Side-chain changes in an antibody Fv modelled against L-dopachrome isomerase

The target was an arthropod L-dopachrome isomerase: MPVLTVNTNVPADRIPADFLETSSKIVADTLGKPISYVMVHIAAGQQMSFAGDRATPCANCTLSSIGCISASQNKKTSKAISDLLDSKLAIPSDRMYINFVDLQPCNVGFNGSTF

The starting Fv, numbered sequentially along each chain, was: VH: QVQLQQSDAELVKPGASVKISCKASGYDLTKDLLHWVKQKPEQGLEWIGYIFASVDLVKYNEKFKGKATLTADKSSSTAYMQLNSLTSEDSAVYFCKMETGGYWGQGTTLTVSS VL: DIVMTQSQKFMSTSLGNRVSVTCKASQNVGISLAWFQQKPGQSPKTLIYSASSRYSGVPDRFTGSGSGTDFTLTINNVQSEDLAEYFCQQTLESPETFGGGTKLEIK

Structure prediction before any mutation:
Amino acid sequence: MPVLTVNTNVPADRIPADFLETSSKIVADTLGKPISYVMVHIAAGQQMSFAGDRATPCANCTLSSIGCISASQNKKTSKAISDLLDSKLAIPSDRMYINFVDLQPCNVGFNGSTF
Amino acid sequence: QVQLQQSDAELVKPGASVKISCKASGYDLTKDLLHWVKQKPEQGLEWIGYIFASVDLVKYNEKFKGKATLTADKSSSTAYMQLNSLTSEDSAVYFCKMETGGYWGQGTTLTVSS
Amino acid sequence: DIVMTQSQKFMSTSLGNRVSVTCKASQNVGISLAWFQQKPGQSPKTLIYSASSRYSGVPDRFTGSGSGTDFTLTINNVQSEDLAEYFCQQTLESPETFGGGTKLEIK
């Protein structure tokens, strides 16, 4: 059940149409999770600043998952997401934060129940 | 516009190995998924796998595990596919394909002949 | 593996006509479907991604449609340069399998 959320000041018309598909693939393969459980959400055109700069592209991201959240895994995932956002959205790697959240199965609702 | 340049055609003997290269003009392909595809004459296209070199992630079609090895040199932004223990069934045109923009290399013809 | 089937291997048409190339997935792939054109002696060129989205530089006479398991590439006002083989590919999950191709001939 990995969920990647991206909030960015990059305008909506600059988001590639295949962004959701590509990012879902990278999340699934980086975490070793089935793609059928991956959600990606992007909120473009947001009012944001990073280091006092509101014009240069930046992003505020969260990756939540049931497991696959650890010091070593998070370094790999951070690299993958950062490179994805740089290559697809032109967001510099030093202008984004990724908050990693490890979730317990009982705290994730799905299909009218929990995991 | 991104252009992918692959290494030249190869003529090799059975049992040998070959390493095919792929490099993008003006783009660091190690920051994207780079796919490899096989095409035999009068047969369709087969997906071999992809490499996302910046995170050392490689995904293979099970059919090609042990046959193909995908690597990259991050300093030169060049991707490679090595094919081992070559047989006549490996004679084909091999393409690299970049995920972003859907660009294809020009293809590398491999001929395995006794 | 998800099997992609293009039931027609050959199609023949005349200039200006409308043709439709079909592709069927063995299981639901949503809209994760791409179309490629390969002219004789050339590398493939990606026409359509996400079932219906054209890449820049692809003429608007190429139209992709469908979702789930049934997909169509429609070529309106067929031109002489459309002589090619057309392939679909599911891009949802590994292995990202291709259809067997459809060769379009223009009389």
């Amino acid at each position: 059940m990995p969920v990647l959320t991206v909030n960015t000041n990059v305008p909506a018309d600059r988001i590639p149409a295949d962004f959701l598909e590509t990012s879902s693939k990278i999340v699934a393969d980086t975490l070793g999770k089935p793609i059928s459980y991956v959600m990606v959400h992007i909120a473009a055109g947001q009012q944001m600043s990073f280091a006092g700069d509101r014009a240069t592209p930046c992003a505020n991201c969260t990756l939540s998952s049931i497991g696959c959240i650890s010091a070593s895994q998070n370094k790999k995932t951070s690299k993958a997401i950062s490179d994805l956002l740089d290559s697809k959205l032109a967001i510099p790697s030093d202008r984004m934060y990724i908050n990693f959240v490890d979730l317990q199965p009982c705290n994730v609702g799905f299909n009218g129940s929990t995991f | 516009q991104v252009q992918l340049q692959q290494s030249d055609a190869e003529l090799v003997k059975p049992g040998a190995s070959v390493k095919i290269s792929c490099k993008a003009s003006g783009y660091d392909l190690t920051k994207d998924l780079l796919h490899w595809v096989k095409q035999k004459p009068e047969q369709g296209l087969e997906w071999i796998g992809y490499i996302f070199a910046s995170v050392d992630l490689v995904k293979y079609n099970e059919k090609f595990k042990g046959k193909a090895t995908l690597t990259a040199d991050k300093s030169s932004s060049t991707a490679y596919m090595q094919l081992n223990s070559l047989t006549s069934e490996d004679s084909a045109v091999y393409f690299c394909k970049m995920e972003t923009g859907g660009y294809w290399g020009q293809g590398t013809t491999l001929t395995v002949s006794s | 593996d998800i099997v992609m089937t293009q039931s027609q291997k050959f199609m023949s048409t005349s200039l200006g006509n409308r043709v439709s190339v079909t592709c069927k997935a063995s299981q639901n792939v949503g809209i994760s479907l791409a179309w490629f054109q390969q002219k004789p002696g050339q590398s493939p060129k990606t026409l359509i991604y996400s079932a219906s989205s054209r890449y820049s530089g692809v003429p608007d006479r190429f139209t992709g449609s469908g979702s789930g398991t049934d997909f169509t590439l429609t070529i309106n006002n067929v031109q002489s340069e459309d002589l090619a083989e057309y392939f679909c590919q599911q891009t949802l999950e590994s292995p990202e399998t291709f259809g067997g191709g459809t060769k379009l001939e223009i009389k």

All statements about binding rest on calculations from predicted structures, so neither structures nor outcomes were measured.

The first step was H:p.Tyr27Phe (H: and L: mark the binder's heavy and light chains; target residues have no prefix). H:Tyr27, in CDR-H1, only grazed Ser87. The change was predicted to be advantageous, and the variant became the current lead. Phenylalanine made the same marginal contact, so the contacts did not explain the benefit of removing the hydroxyl.

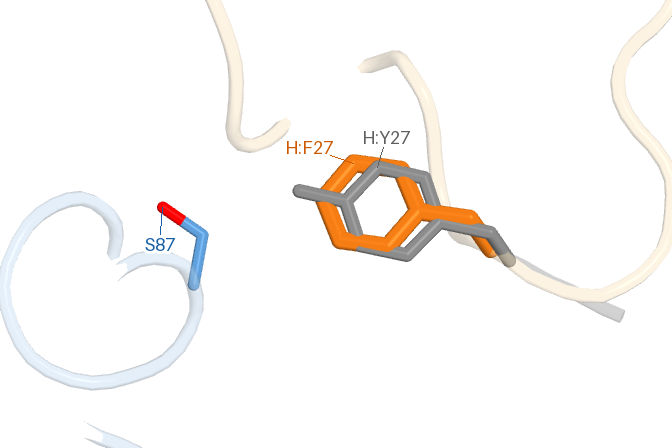
H:p.Tyr27Phe beside Ser87, with the old side chain in gray, the new one in orange and the target residue in blue. Dashes in these pictures mark polar contacts in a single prediction; the description keeps to bonds found in a majority of the models.

Next, L:p.Thr91Val replaced a CDR-L3 threonine that had a hydrogen bond to Glu21 and a backbone hydrogen bond to Lys25. The calculation disfavored it. Valine made neither bond and merely brushed Lys25, while H:Lys31 lost its packing against Asp83. Since valine is about the size of threonine, the missing hydroxyl was the likely cause.

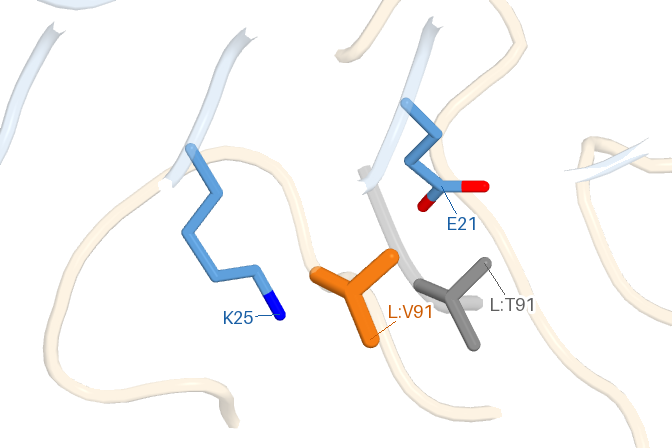
L:p.Thr91Val with Glu21 and Lys25.

In H:p.Leu57Phe + L:p.Leu92Ala, the CDR-H2 leucine had rested against Asp29, Thr30 and Lys76, while the CDR-L3 leucine had scarcely reached Ile35. The pair was expected to hurt. H:Phe57 retained only Asp29, and L:Ala92 grazed Glu21. A rigid ring may have fitted less well than leucine, although neither change was tested alone.

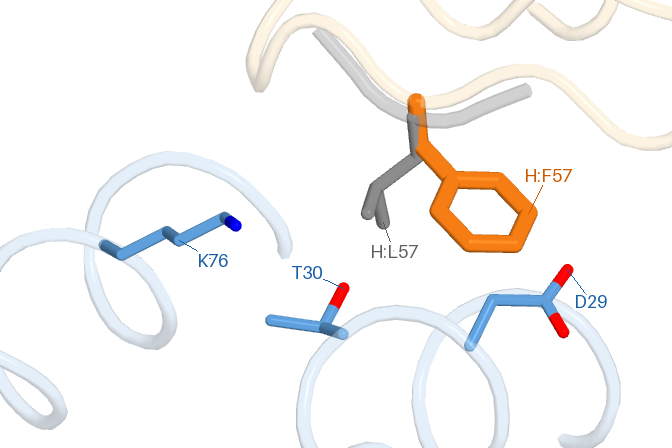
H:p.Leu57Phe with Asp29, Thr30 and Lys76.

H:p.Glu99Phe altered a CDR-H3 glutamate that packed against and hydrogen-bonded to Thr22 and formed a salt bridge with Lys25, but also lay near the like charges of Asp18 and Glu21. The variant was expected to be a weaker binder. The ring lay against Glu21 and Thr22, suggesting that packing and relief from repulsion did not repay the lost polar bonds.

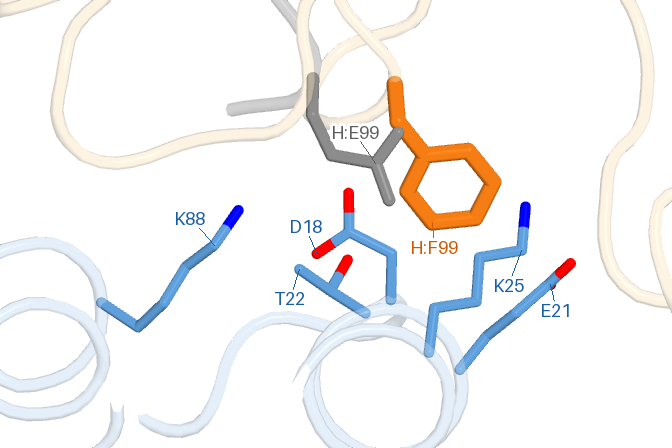
H:p.Glu99Phe among Asp18, Glu21, Thr22, Lys25 and Lys88.

The fifth step, H:p.Phe52Leu, exchanged a CDR-H2 ring seated on Ile26 and Ala80. It was predicted to be very damaging. Leucine kept Ile26 but lost Ala80, so hydrophobicity alone seemed insufficient: the breadth of the ring was probably needed to span these two helical residues.

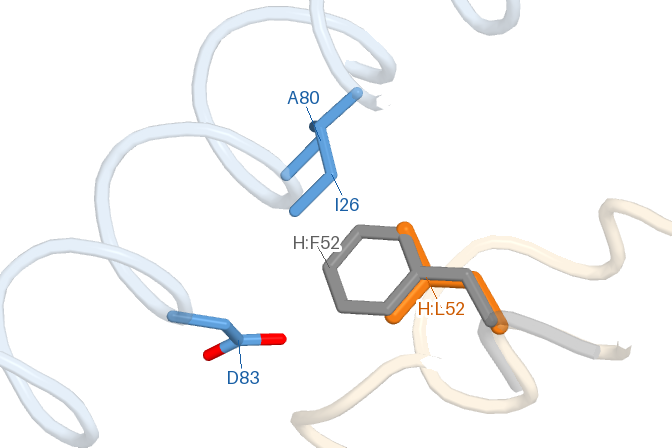
H:p.Phe52Leu with Ile26, Ala80 and Asp83.

H:p.Asp32Val + H:p.Glu99Ala removed two acids, one in CDR-H1 that lightly touched Lys88 and the one bonded to Thr22 and Lys25. The calculation strongly disfavored the pair. The Fv could no longer be placed reliably on the target, leaving no contacts to interpret. Alanine cannot make the glutamate's polar bonds, but either change could have contributed.

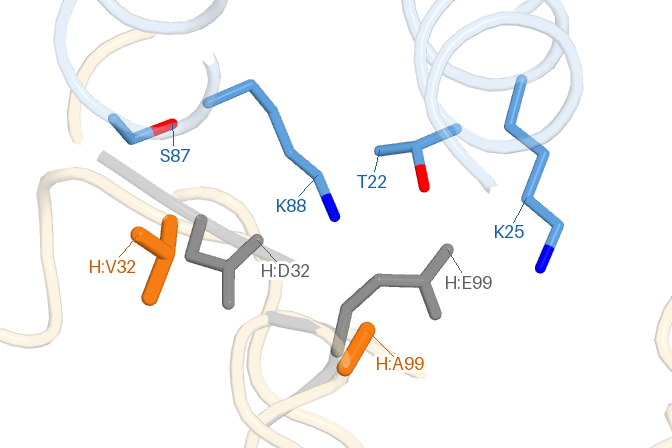
H:p.Asp32Val + H:p.Glu99Ala overlaid on the earlier pose, with Thr22, Lys25, Ser87 and Lys88.

H:p.Tyr50Val + H:p.Glu99Leu changed the same glutamate along with a CDR-H2 tyrosine that leaned on Lys25 and hydrogen-bonded to Asp29. This was expected to hurt considerably. H:Val50 had no stable contact, and H:Leu99 packed against Thr22 and Lys25. The pose shifted, giving H:Gly101 a backbone hydrogen bond to Asp18, while L:Tyr49 bonded to the Ala17 backbone and met Glu21. These gains apparently could not replace the original polar bonds.

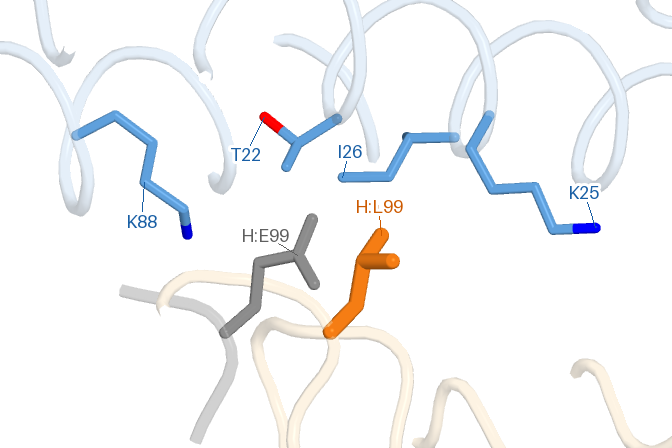
H:p.Glu99Leu with Thr22, Lys25, Ile26 and Lys88.

H:p.Tyr50Trp + H:p.Lys59Arg changed that tyrosine along with a CDR-H2 lysine salt-bridged to Asp29. The pair was favored by the calculation and joined H:Phe27 in the current lead. Tryptophan packed against Asp29 and arginine preserved the salt bridge, although H:Glu99 lost its bridge to Lys25. A broad ring beside a guanidinium group may have enclosed Asp29 better, but the credit could not be divided between them.

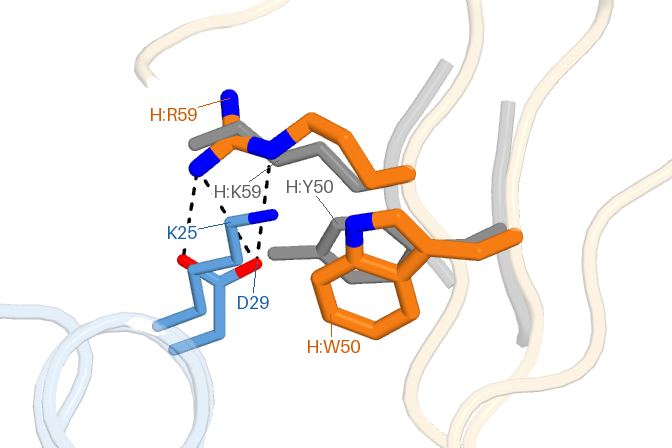
H:p.Tyr50Trp + H:p.Lys59Arg with Lys25 and Asp29.

The ninth step was H:p.Lys31Ser + H:p.Arg59Tyr. H:Lys31, in CDR-H1, had packed against Asp83, with a salt bridge to Asp86 and a backbone hydrogen bond to Ser87, while the arginine had paired with Asp29. A much weaker binder was expected. No dependable pose emerged, plausibly because two positive charges facing target aspartates had gone at once.

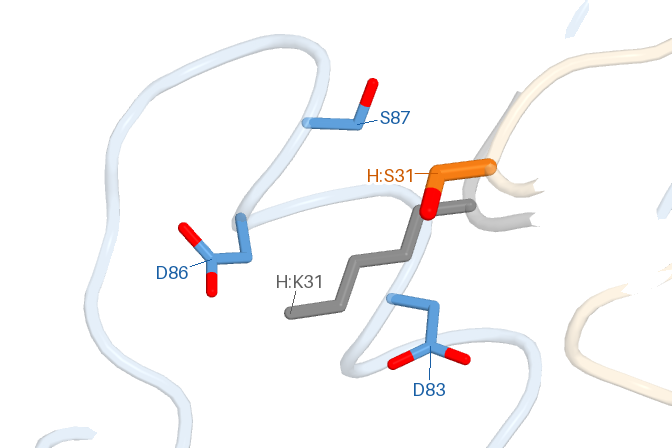
H:p.Lys31Ser with Asp83, Asp86 and Ser87.

L:p.Tyr49Phe removed the hydroxyl from a framework tyrosine lying against Ala17 and Asp18, in a target loop. It was predicted to be highly damaging, and the Fv's position became uncertain. The hydroxyl had shown no hydrogen bond to the target in the current lead, so the contacts left this large effect unexplained.

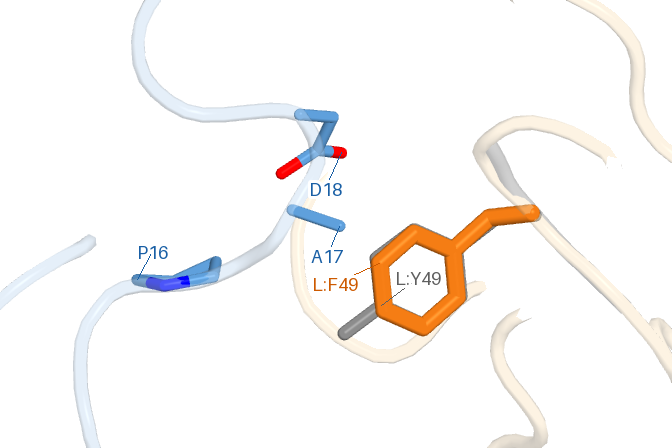
L:p.Tyr49Phe overlaid on the earlier pose, with Pro16, Ala17 and Asp18.

H:p.Phe52Leu + L:p.Gly30Tyr replaced the ring on Ile26 and Ala80 together with a CDR-L1 glycine that had no consistent contact. The calculation heavily disfavored the combination. In a shifted pose, L:Tyr30 lay along Thr22, Lys25, Ile26 and Asp29 and hydrogen-bonded to Asp29, whereas H:Leu52 only skimmed Arg14 and Pro57. H:Phe27 lost Ser87, and H:Lys31 lost Asp83 and Asp86. The tyrosine's contacts seemed to come at the expense of the heavy chain's.

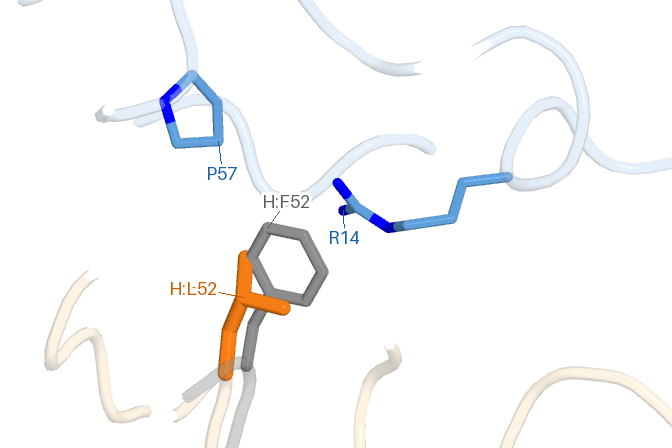
H:p.Phe52Leu near Arg14 and Pro57, with the old binder overlaid on the new pose.

H:p.Val58Thr + L:p.Thr91Asp involved a CDR-H2 valine without a lasting target contact and the threonine bonded to Glu21 and Lys25. It was expected to hurt badly. H:Thr58 likewise found no partner, and L:Asp91 kept the backbone bond to Lys25 but lost Glu21. An acid facing a glutamate was the likelier problem, though the pairing prevented a firm assignment.

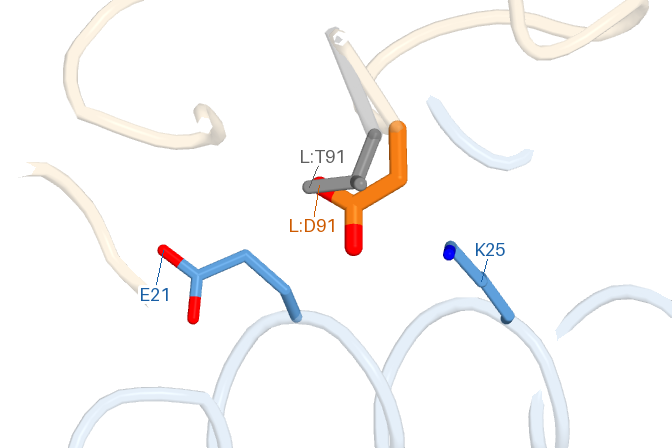
L:p.Thr91Asp with Glu21 and Lys25.

L:p.Tyr55Asn + L:p.Leu92Trp involved a CDR-L2 tyrosine with no persistent contact and the CDR-L3 leucine, which now grazed Glu21 and Lys25. The variant was expected to be a stronger binder and became the current lead. Neither new residue engaged the target consistently, so any benefit was presumably indirect and could not be traced to one change.

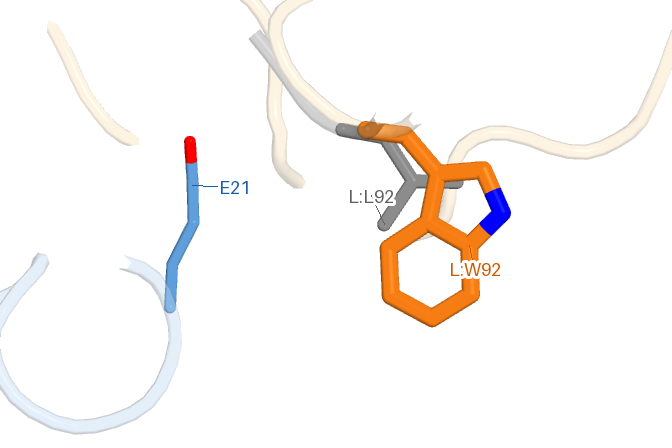
L:p.Leu92Trp with Glu21.

H:p.Lys31His + L:p.Thr91Ala followed, replacing the lysine at Asp83, Asp86 and Ser87 and the threonine at Glu21 and Lys25. The pair was predicted to be severely damaging and yielded no trustworthy pose. Histidine is mostly uncharged at neutral pH and alanine has no hydroxyl, so a salt bridge and a hydrogen bond were probably both forfeited.

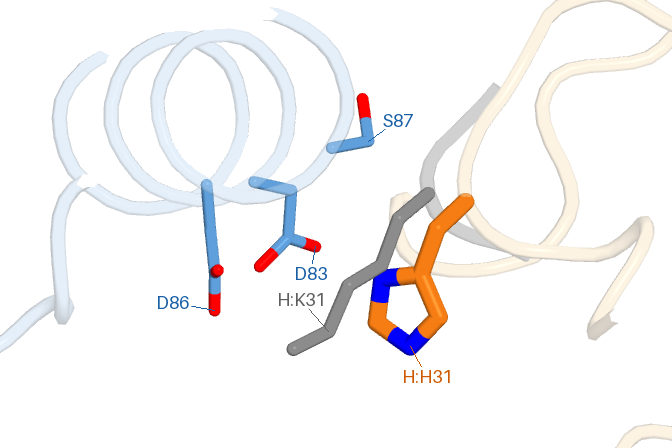
H:p.Lys31His with Asp83, Asp86 and Ser87.

H:p.Val55Pro altered a CDR-H2 valine nestled against Lys76, Lys79 and Ala80. It was strongly disfavored by the calculation, which could not settle on a binding arrangement. Proline restricts the backbone and lacks an amide hydrogen, and it may have distorted a loop that carried much of the interface.

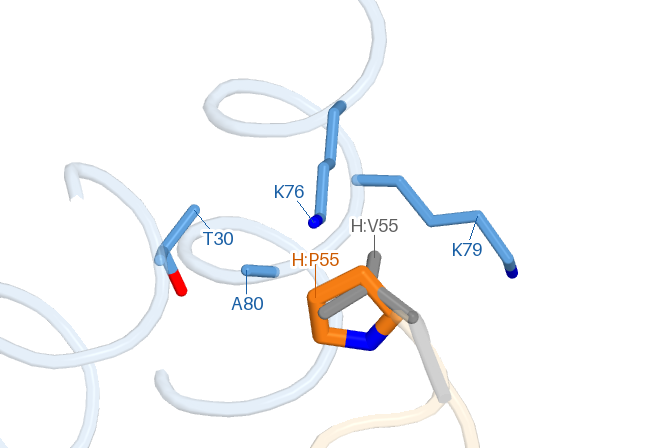
H:p.Val55Pro overlaid on the earlier pose, with Thr30, Lys76, Lys79 and Ala80.

In H:p.Leu33Ile + H:p.Trp50Arg, the CDR-H1 leucine had covered Thr22, Lys25 and Ile26, and the tryptophan had lain against Asp29. The variant was expected to be a far weaker binder. H:Arg50 packed against Lys25 and formed a salt bridge with Asp29, but H:Ile33 missed Thr22. H:Ser54 also lost its packing against Asp83, and L:Ser32 its hydrogen bond to Glu21. A poorer overall fit appeared to outweigh the added charge pair.

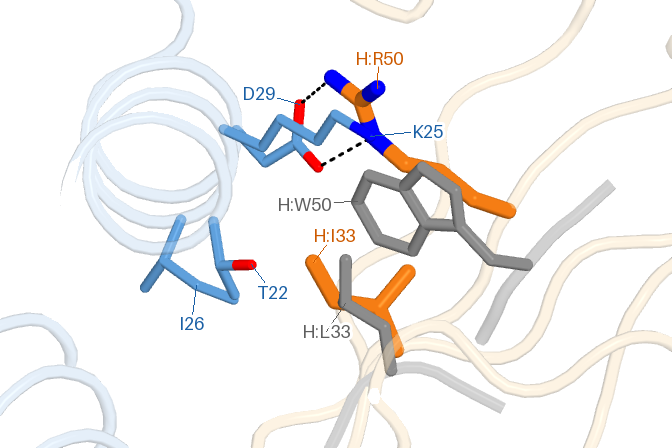
H:p.Leu33Ile + H:p.Trp50Arg with Thr22, Lys25, Ile26 and Asp29.

H:p.Phe52Leu was then made alone in the current lead, where the ring still spanned Ile26 and Ala80. It was again predicted to be very damaging. Leucine held only Ile26, and packing was lost between H:Leu33 and Thr22 and between H:Ser54 and Asp83, suggesting that the ring also helped to seat its neighbors.

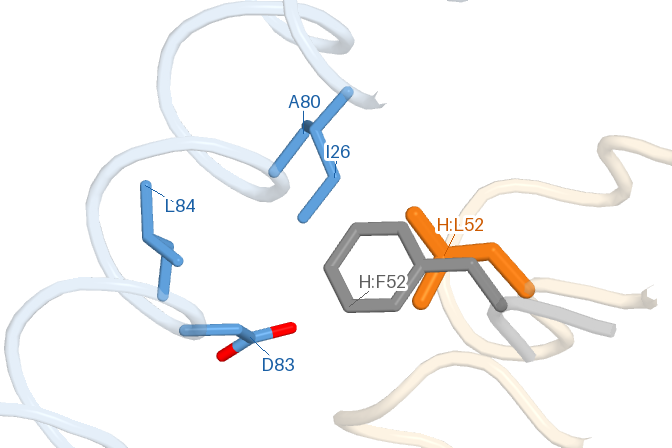
H:p.Phe52Leu with Ile26, Ala80, Asp83 and Leu84.

H:p.Phe27Trp enlarged the CDR-H1 ring that just reached Ser87. It was predicted to be tolerated, with no clear gain or loss, and was not carried forward. Tryptophan lay more fully against Ser87, but extra packing there seemed to count for little.

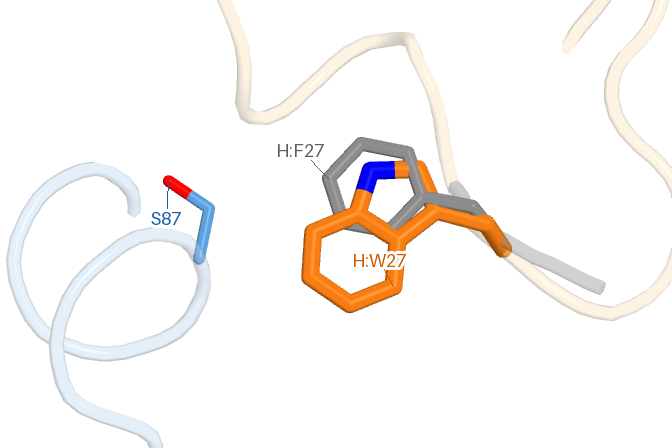
H:p.Phe27Trp with Ser87.

The best design overall carried H:p.Tyr27Phe + H:p.Tyr50Trp + H:p.Lys59Arg + L:p.Tyr55Asn + L:p.Leu92Trp. Its interface was modelled with confidence, and it was expected to be a much stronger binder than the starting Fv. Its sequence was: VH: QVQLQQSDAELVKPGASVKISCKASGFDLTKDLLHWVKQKPEQGLEWIGWIFASVDLVRYNEKFKGKATLTADKSSSTAYMQLNSLTSEDSAVYFCKMETGGYWGQGTTLTVSS VL: DIVMTQSQKFMSTSLGNRVSVTCKASQNVGISLAWFQQKPGQSPKTLIYSASSRNSGVPDRFTGSGSGTDFTLTINNVQSEDLAEYFCQQTWESPETFGGGTKLEIK

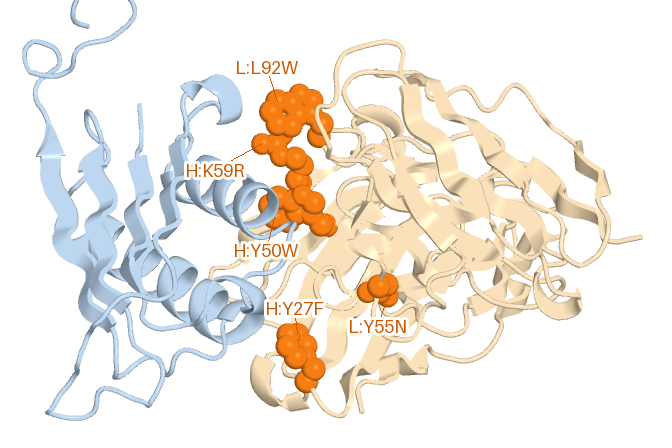
The whole final complex, with the target in pale blue, the binder in pale orange and the side chains that differ from the start as orange spheres.

Taken together, the predictions favored hydrophobic packing on the target's helices, surrounded by matched polar groups. The clearest preference was for an aromatic ring at H:Phe52, spanning Ile26 and Ala80, with aliphatic H:Leu33, H:Val55 and H:Leu57 packed around it. Positive charges at H:Lys31 and H:Arg59 faced Asp86 and Asp29, and a large aromatic at H:Trp50 also covered Asp29, although the evidence for these three came from paired changes. Hydrogen-bonding side chains were preferred at H:Glu99, opposite Thr22, and at L:Thr91, opposite Glu21, while L:Tyr49 was favored over phenylalanine beside Ala17 and Asp18. H:Ser54, H:Thr100, L:Ser32 and L:Glu96 supplied further polar contacts but were never varied.

The calculations argued against shrinking H:Phe52, putting proline in place of H:Val55, removing the hydroxyl of L:Tyr49 or L:Thr91 and making H:Glu99 hydrophobic, and less directly against giving up the charges facing the aspartates. New contacts did not compensate when established ones were displaced across the interface. The predicted gains came from conservative changes around Asp29 and from positions with little or no target contact, with the central packing left intact.